Designing an antibody against a HicA family toxin

The target is a HicA family addiction module toxin from Candidatus Lloydbacteria, possibly just one domain of it.

Target sequence: MGEGYRRKINNCTPANVLSMFDRLGGFSTKECRRHTKVTHDKTSSATLVPRHSKINRHLLRDIIEDYLVAKLGFDEEEVYKNLKC

Starting Fv (heavy chain HC, light chain LC, each numbered sequentially): VH: EVQLQESGPSLVKPSQTLSLTCSVTGDSITSNHWSWIRKFPGNKLEYMGYISSRGSTYYHPSLKSRISITRDTSKNQYYLQLNSVTTEDTATYYCARHNGVYWGQGTSVTVSS VL: DIVLTQSPATLSVTPGDSVSLSCRASQSVGGFLHWYQQKSHESPRLLIKYADTLMSGIPSRFSGSGSGTDFTLSINSVETEDFGMYFCQQSNSKNSTFGGGTKLEIK

Modelled complex:
């Protein structure tokens, strides 16, 4: 259960990441030219998900650990369980 | 079930280093972020900082020159070190999972000569 | 730093009374305002996150409201187990801060 979840962040697509937000619940999306803006409904705090190509693993890790866990207080293990790449 | 327990000395002399241990069961310390919080006499709570699932740290700016949060993943423990303590560091110290859902029972530390 | 001011400092009530506790922030914290209860000799217990989201296992007599700078924790029909300290916490900034607390005590 420990760090094995982090290996799931290789080869993730924008669709995989947006589905993770959908499974977690409480987020709204707005598509822009280069990015989808994902907003947490209760706090209005937002992050950007690129629309094209595979997601850079460092960016995805920052979305999970800095935005979802550190800022929003999600349980990290639950976030990774909802990320299906 | 996730459980956290603080351990360490209850009495520390001024100018010494305060060292506390948080033992975590029911969760891996590499799977979440983990915090230290303290409560002063008079019921004032202060957020001290955290260690991330990757081992990176964030510290309250007022403590940054004196504080260190570290971990030992093989023991599933993380630690608080606070250098150069004064009587103003007298408090109850809590470890907690960063999102505030799980807390240790707290450990009372008195800084006195 | 964002200062959270809780009022009143002490609130004396009889079981069955309904009460409201105030938390005001020195600048906007959006929806990043959380409420804790701490009874004597216990650790803080998270009651409400994001201003109004009741945590699992917390009785429905607790509710929260507000956004930005002005927040309220309400207890409808206080029960004897509700007496203790109540703290608000903001997590809008990395330098998270707590309010000074409101003591809820029996009249």
């Amino acid at each position: 259960m420990g760090e094995g979840y982090r290996r799931k962040i290789n080869n993730c697509t924008p669709a995989n990441v947006l589905s993770m937000f959908d499974r977690l619940g409480g987020f709204s999306t707005k598509e822009c030219r280069r990015h989808t803006k994902v907003t947490h409904d209760k706090t209005s705090s937002a992050t950007l998900v690129p629309r094209h190509s595979k997601i850079n693993r460092h960016l995805l890790r920052d979305i999970i650990e800095d935005y979802l866990v550190a800022k929003l207080g999600f349980d990290e293990e639950e976030v990774y369980k909802n990320l299906k790449c | 079930e996730v459980q956290l327990q603080e351990s360490g000395p209850s009495l520390v002399k001024p100018s010494q280093t305060l060292s506390l241990t948080c033992s975590v069961t029911g969760d891996s310390i590499t799977s979440n972020h983990w915090s230290w919080i303290r409560k002063f006499p008079g019921n004032k709570l202060e957020y001290m900082g955290y260690i991330s699932s990757r081992g990176s740290t964030y510290y309250h700016p007022s403590l940054k020159s004196r504080i260190s949060i570290t971990r030992d993943t093989s023991k599933n423990q993380y630690y608080l070190q606070l250098n150069s303590v004064t009587t103003e560091d007298t408090a109850t110290y809590y470890c907690a999972r960063h999102n505030g859902v799980y807390w240790g029972q707290g450990t009372s530390v008195t800084v006195s000569s | 730093d964002i200062v959270l001011t809780q009022s009143p400092a002490t609130l004396s009530v009889t079981p069955g009374d309904s009460v409201s506790l105030s938390c005001r922030a020195s600048q906007s914290v959006g929806g990043f305002l959380h409420w804790y209860q701490q009874k004597s000799h216990e650790s803080p217990r998270l009651l409400i996150k994001y201003a109004d989201t009741l945590m699992s296992g917390i009785p429905s007599r607790f509710s929260g409201s507000g956004s930005g700078t002005d927040f309220t924790l309400s207890i409808n029909s206080v029960e004897t187990e509700d007496f203790g300290m109540y703290f608000c916490q903001q997590s809008n900034s990395k330098n998270s801060t707590f309010g000074g607390g409101t003591k809820l005590e029996i009249k």

All structures and effects described here are computed predictions rather than measurements.

Round 1. For HC R54D, the predicted result is a large loss of binding relative to the parent sequence, here the starting design. This CDR-H2 arginine lies against target R61 and E65, despite sharing the charge of R61. Aspartate is much shorter and could repel E65, but the variant cannot be placed reliably on the target, so that explanation is tentative.

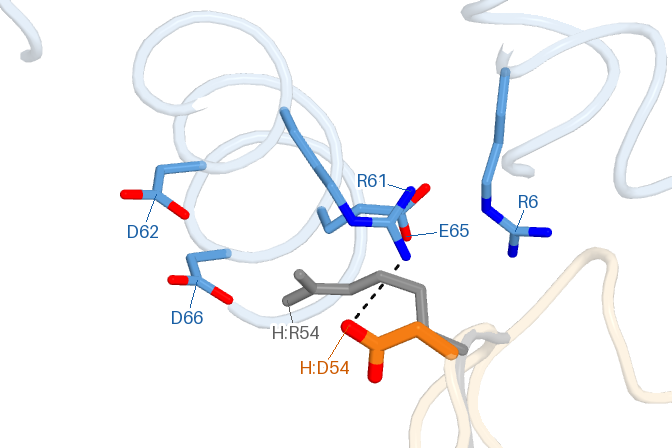
HC R54D near target R61, D62, E65 and D66, with the old side chain gray, the new one orange and target residues blue. Each close-up shows one of several predicted models, with close polar atoms joined by dashes; the description keeps to bonds found in a majority of the models.

Round 2. Here LC S91D sharply lowers predicted binding. The CDR-L3 serine only grazes target K71. An acid beside a lysine sounds attractive, yet no dependable model of the complex emerges. The site may lack room for a carboxylate or the water it needs.

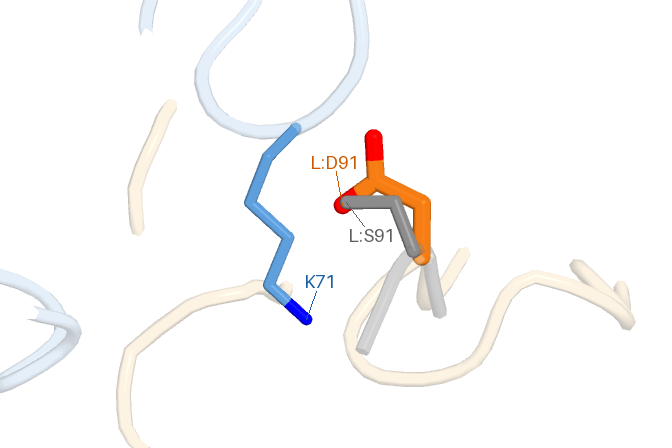
LC S91D beside target K71.

Round 3. HC R97N is predicted to leave binding about where the parent sequence has it. The CDR-H3 arginine makes only glancing contact with target D75, and asparagine makes no lasting contact, so there seems little to lose at this stage. The change is not kept.

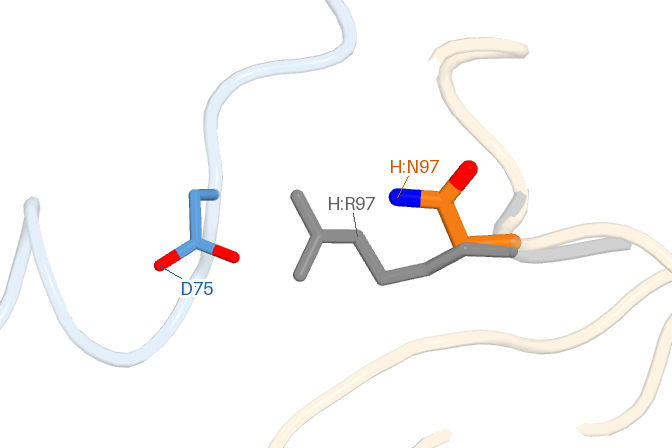
HC R97N beside target D75.

Round 4. The LC Y50F form is expected to grip the target about as tightly as the parent sequence. This CDR-L2 tyrosine rests on target H40, K42 and T43 and hydrogen-bonds to the backbone of target L72. Phenylalanine gives up that bond but touches all four residues, suggesting that the hydroxyl is dispensable. Tyrosine stays.

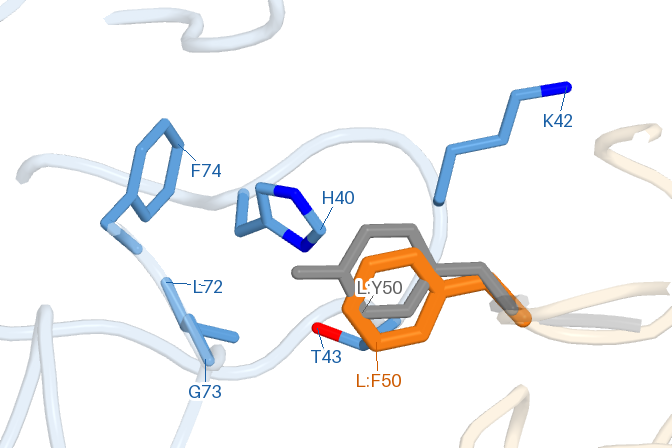
LC Y50F among target H40, K42, T43 and L72.

Round 5. With LC S91E, the prediction is a large loss of binding. Glutamate reaches farther than the serine that brushes target K71, but as with aspartate, the binder's placement is uncertain. Two acids faring alike suggest that this position tolerates added bulk or negative charge poorly.

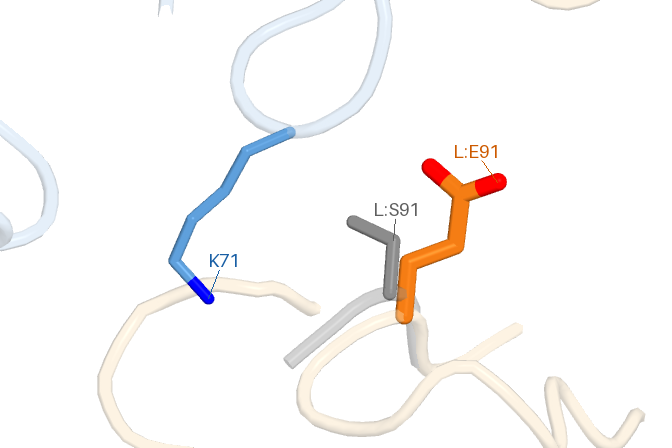
LC S91E beside target K71.

Round 6. LC F32L raises predicted binding and becomes the parent sequence. In CDR-L1, leucine keeps the ring's packing against target T43, K71 and L72, while losing target S45. Nearby, LC G31 gains a backbone-to-backbone hydrogen bond with target T43, LC S91 bonds to the backbone of target K71, and LC K94 forms a salt bridge with target D66. The smaller side chain may let the light chain settle into these contacts.

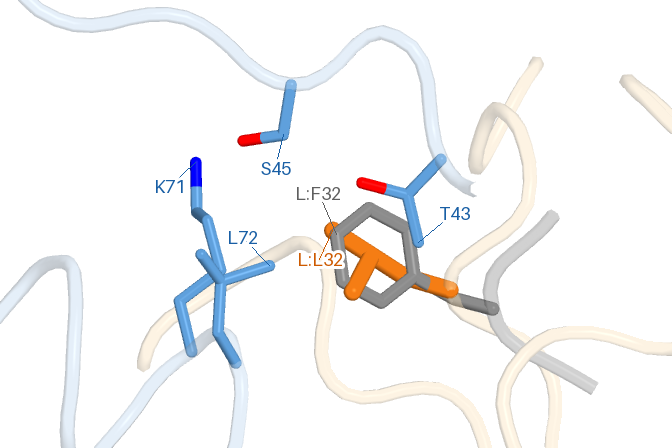
LC F32L among target T43, S45, K71 and L72.

Round 7. Against the parent sequence, HC N32H is predicted to make a poorer binder. The CDR-H1 asparagine hydrogen-bonds to target D75 and the backbone of target E76, whereas histidine merely leans on D75. LC L32 also loses its packing on target L72. The compact amide probably offers a bonding geometry that the ring cannot match, and it is retained.

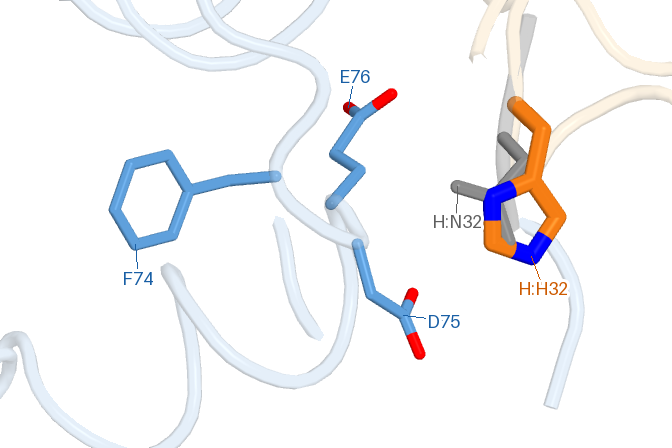
HC N32H near target F74, D75 and E76.

Round 8. The HC S31F/LC Y50N form holds the target about as tightly in the prediction and is not carried forward. In CDR-H1, phenylalanine turns the serine's faint contacts into packing against target M1, Y5, E76 and E77, and HC N32 gains contact with E76. Meanwhile LC N50 keeps only target T43, losing target H40, K42 and the backbone bond to L72. A gain and a loss may cancel, though the pair cannot establish that.

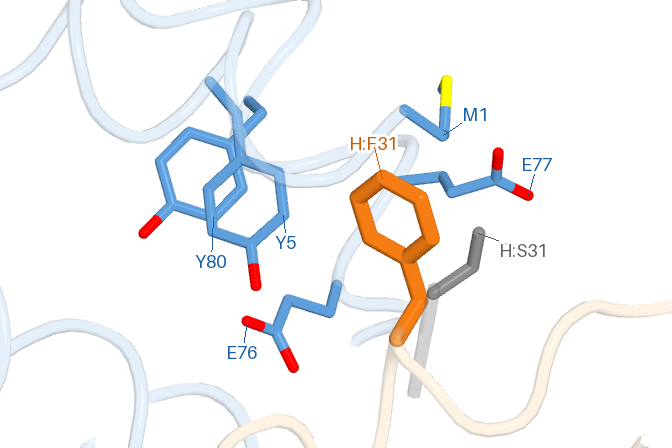
HC S31F near target M1, Y5, E76 and E77.

Round 9. For LC T53G, the computed result is a loss of binding. Threonine and glycine alike only skim target K42. LC K49 even gains a bond to the backbone of target G73, and LC Y50 gains packing on target L72, so the contacts do not explain the loss. Glycine might make CDR-L2 too flexible.

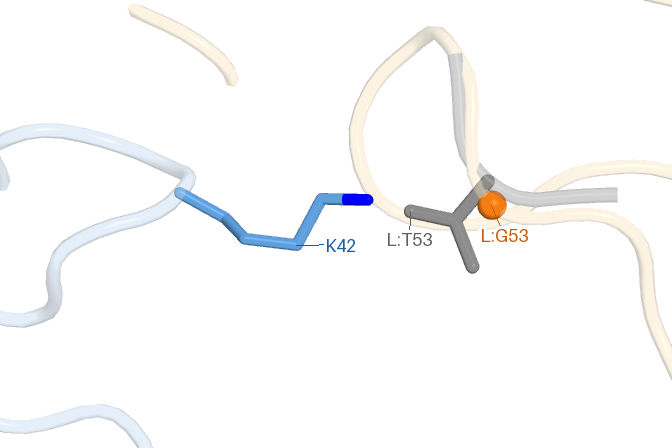
LC T53G beside target K42.

Round 10. Here HC R54Y lowers predicted binding. In the current parent sequence, the arginine forms a salt bridge with target E65 as well as lying against E65 and R61. Tyrosine packs against target R61 and hydrogen-bonds to it but abandons E65, and LC N92 loses its backbone bond to target K71. Pairing with E65 appears to be worth more than relieving the repulsion between arginines.

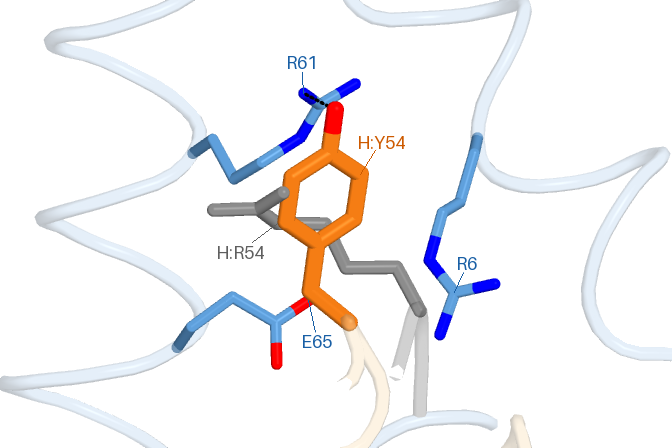
HC R54Y near target R6, R61 and E65.

Round 11. HC R54S/LC K94D is predicted to leave the antibody a weaker binder than the parent sequence. HC S54 and its neighbor HC S52 hydrogen-bond to target E65, but the arginine's packing and salt bridge are gone. In CDR-L3, reversing the charge of LC K94 removes its salt bridge with target D66. Either lost pairing with this acidic patch could be responsible.

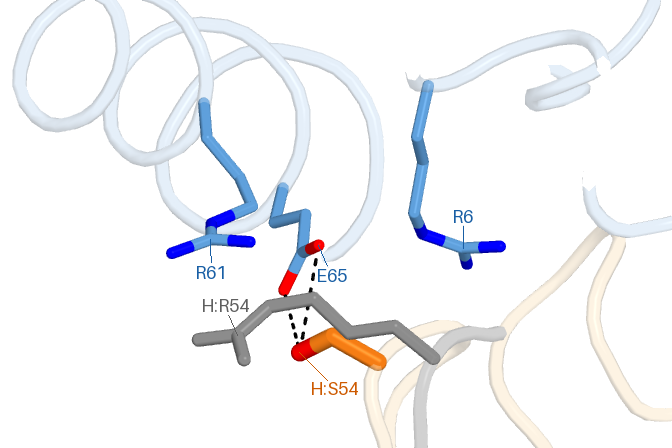
HC R54S near target R6, R61 and E65.

Round 12. The HC H33F form is expected to grip the target more tightly, and it becomes the parent sequence. The CDR-H1 histidine packs on target E65 and V69 in a helix and hydrogen-bonds to the E65 backbone and to target E76. Phenylalanine keeps the packing with neither bond. A nonpolar ring probably suits the valine and the aliphatic part of the glutamate, and costs less to bury.

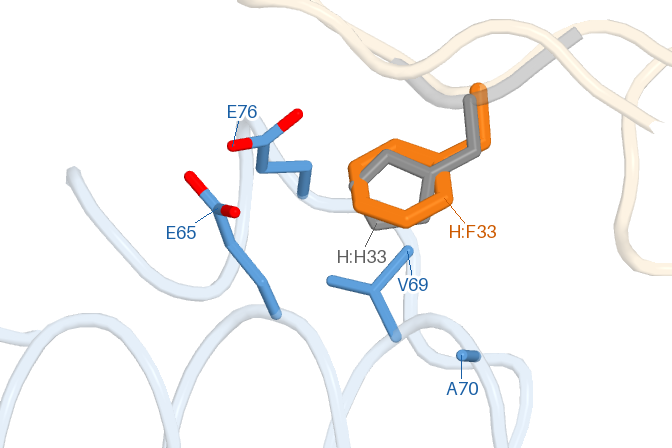
HC H33F among target E65, V69, A70 and E76.

Round 13. For HC S31L/HC Y50L, the result is near parity in predicted binding, so the parent sequence stands. Leucine at HC 31 rests on target Y5, which serine scarcely reaches. In CDR-H2, HC Y50 only grazes target A70, and its replacement has no consistent partner. Both positions seem peripheral, although offsetting effects remain possible.

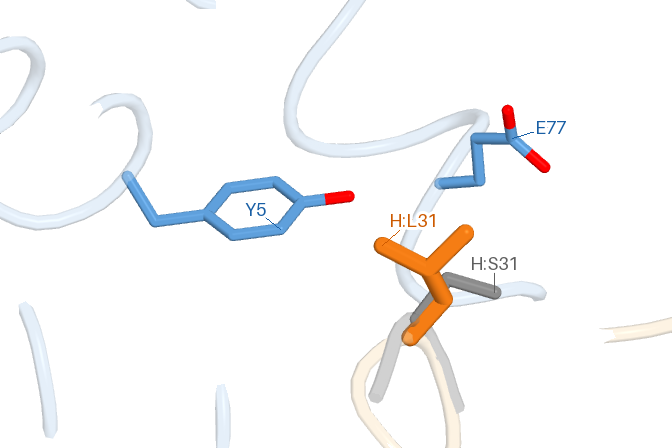
HC S31L near target Y5 and E77.

Round 14. LC S91G keeps predicted binding roughly steady and is not adopted. Glycine loses the serine's hydrogen bond to the backbone of target K71, apparently at little cost. Taken with rounds 2 and 5, this suggests that being small and uncharged matters more here than making the bond.

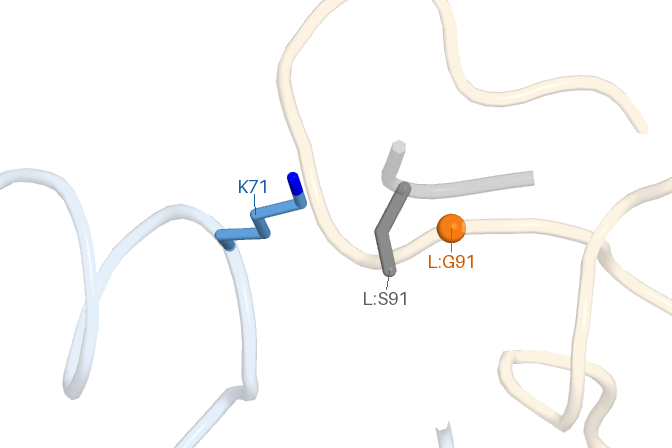
LC S91G beside target K71.

Round 15. Against the parent sequence, HC F33Y/HC R54S is predicted to give a much poorer binder. Tyrosine preserves the packing on target E65 and V69 and adds a hydrogen bond to E65. Serine, however, hardly reaches E65, forfeiting the salt bridge and the packing on target R61. Losing the arginine fits the earlier setbacks at HC 54, but the new hydroxyl at HC 33 may also contribute.

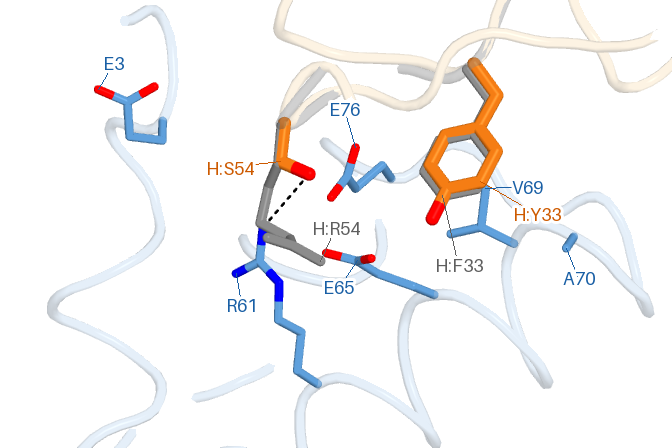
HC F33Y/HC R54S near target R61, E65, V69 and A70.

Round 16. The LC G31W form grips the target far less tightly in the prediction. Tryptophan lies against target T43, but the CDR-L1 glycine's backbone bond to that residue disappears, as does the packing of LC L32 on target L72. HC S28 picks up target M1. The bulky ring plausibly keeps the loop from approaching closely, so glycine stays.

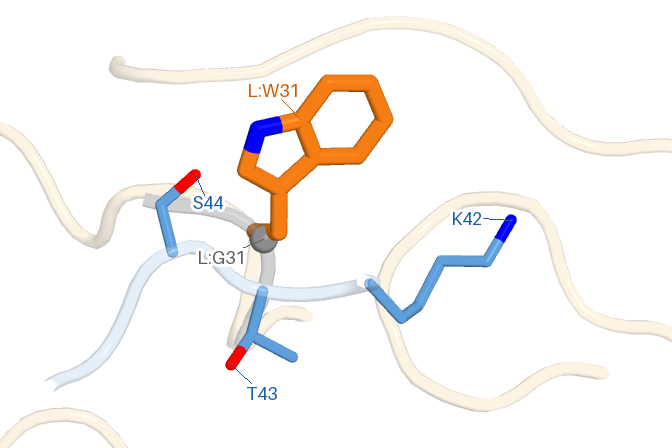
LC G31W near target K42, T43 and S44.

Round 17. With LC G30S/LC L32F, the prediction is a gain in binding, and both changes are kept. Serine hydrogen-bonds to the backbone of target T43, which glycine only brushed. The restored phenylalanine adds target S45 to its packing on T43, K71 and L72, and HC R97 forms a salt bridge with target D75. The three polar contacts gained in round 6 disappear. Since leucine did better then, the preferred residue at LC 32 may depend on its surroundings, but neither change can be credited alone.

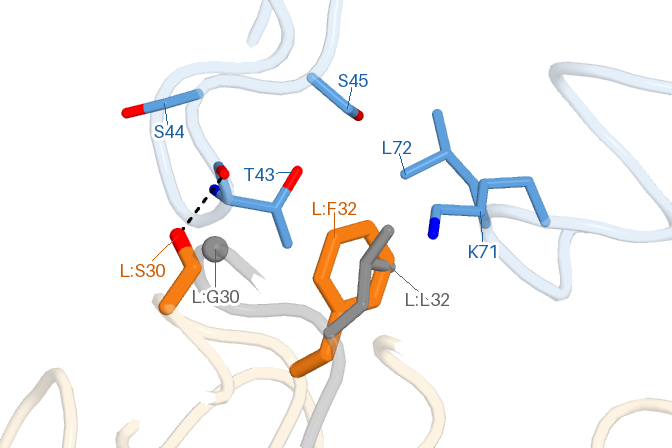
LC G30S/LC L32F near target T43, S45, K71 and L72.

The best design overall comes from round 17. It differs from the start only by HC H33F/LC G30S, because LC 32 has returned to phenylalanine. Its predicted binding is far better than the starting design's, and its interface is modelled with confidence.

Final sequence: VH: EVQLQESGPSLVKPSQTLSLTCSVTGDSITSNFWSWIRKFPGNKLEYMGYISSRGSTYYHPSLKSRISITRDTSKNQYYLQLNSVTTEDTATYYCARHNGVYWGQGTSVTVSS VL: DIVLTQSPATLSVTPGDSVSLSCRASQSVSGFLHWYQQKSHESPRLLIKYADTLMSGIPSRFSGSGSGTDFTLSINSVETEDFGMYFCQQSNSKNSTFGGGTKLEIK

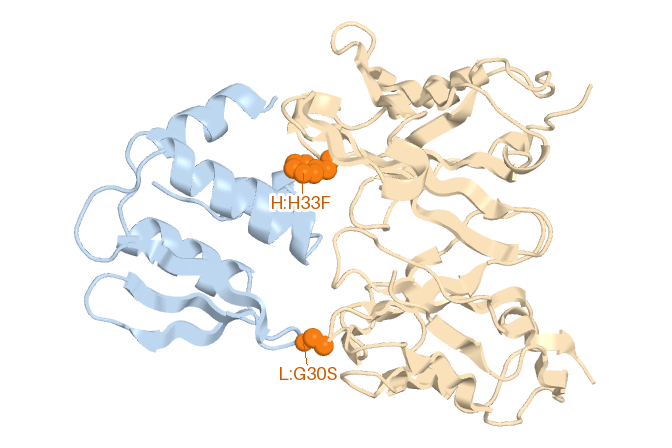
The final complex, with the target pale blue, the binder pale orange and side chains that differ from the start as orange spheres.

On the target helix bearing E65, V69 and A70, the predictions favor a nonpolar aromatic ring at HC 33 and a long, positive arginine at HC 54 to pair with E65. HC H98 also holds target A70, though it is never varied. Around target D75 and E76, they favor the small amide of HC N32, accompanied in the final model by HC S53 bonding to E76 and HC R97 pairing with D75.

Across target T43, K71 and L72, the predictions favor a hydrophobic side chain at LC 32, with phenylalanine alongside LC S30 in the best combination. Either tyrosine or phenylalanine serves at LC 50, next to the untested salt bridge between LC D52 and target K42. LC 31 is best left as glycine, and LC 91 small and neutral.

The predictions argue against acids at LC 91, tryptophan at LC 31, glycine at LC 53, histidine at HC 32 and every replacement tried for HC R54. A nearby opposite charge or an extra hydrogen bond is no guarantee of improvement on this target, where fit appears to count for at least as much.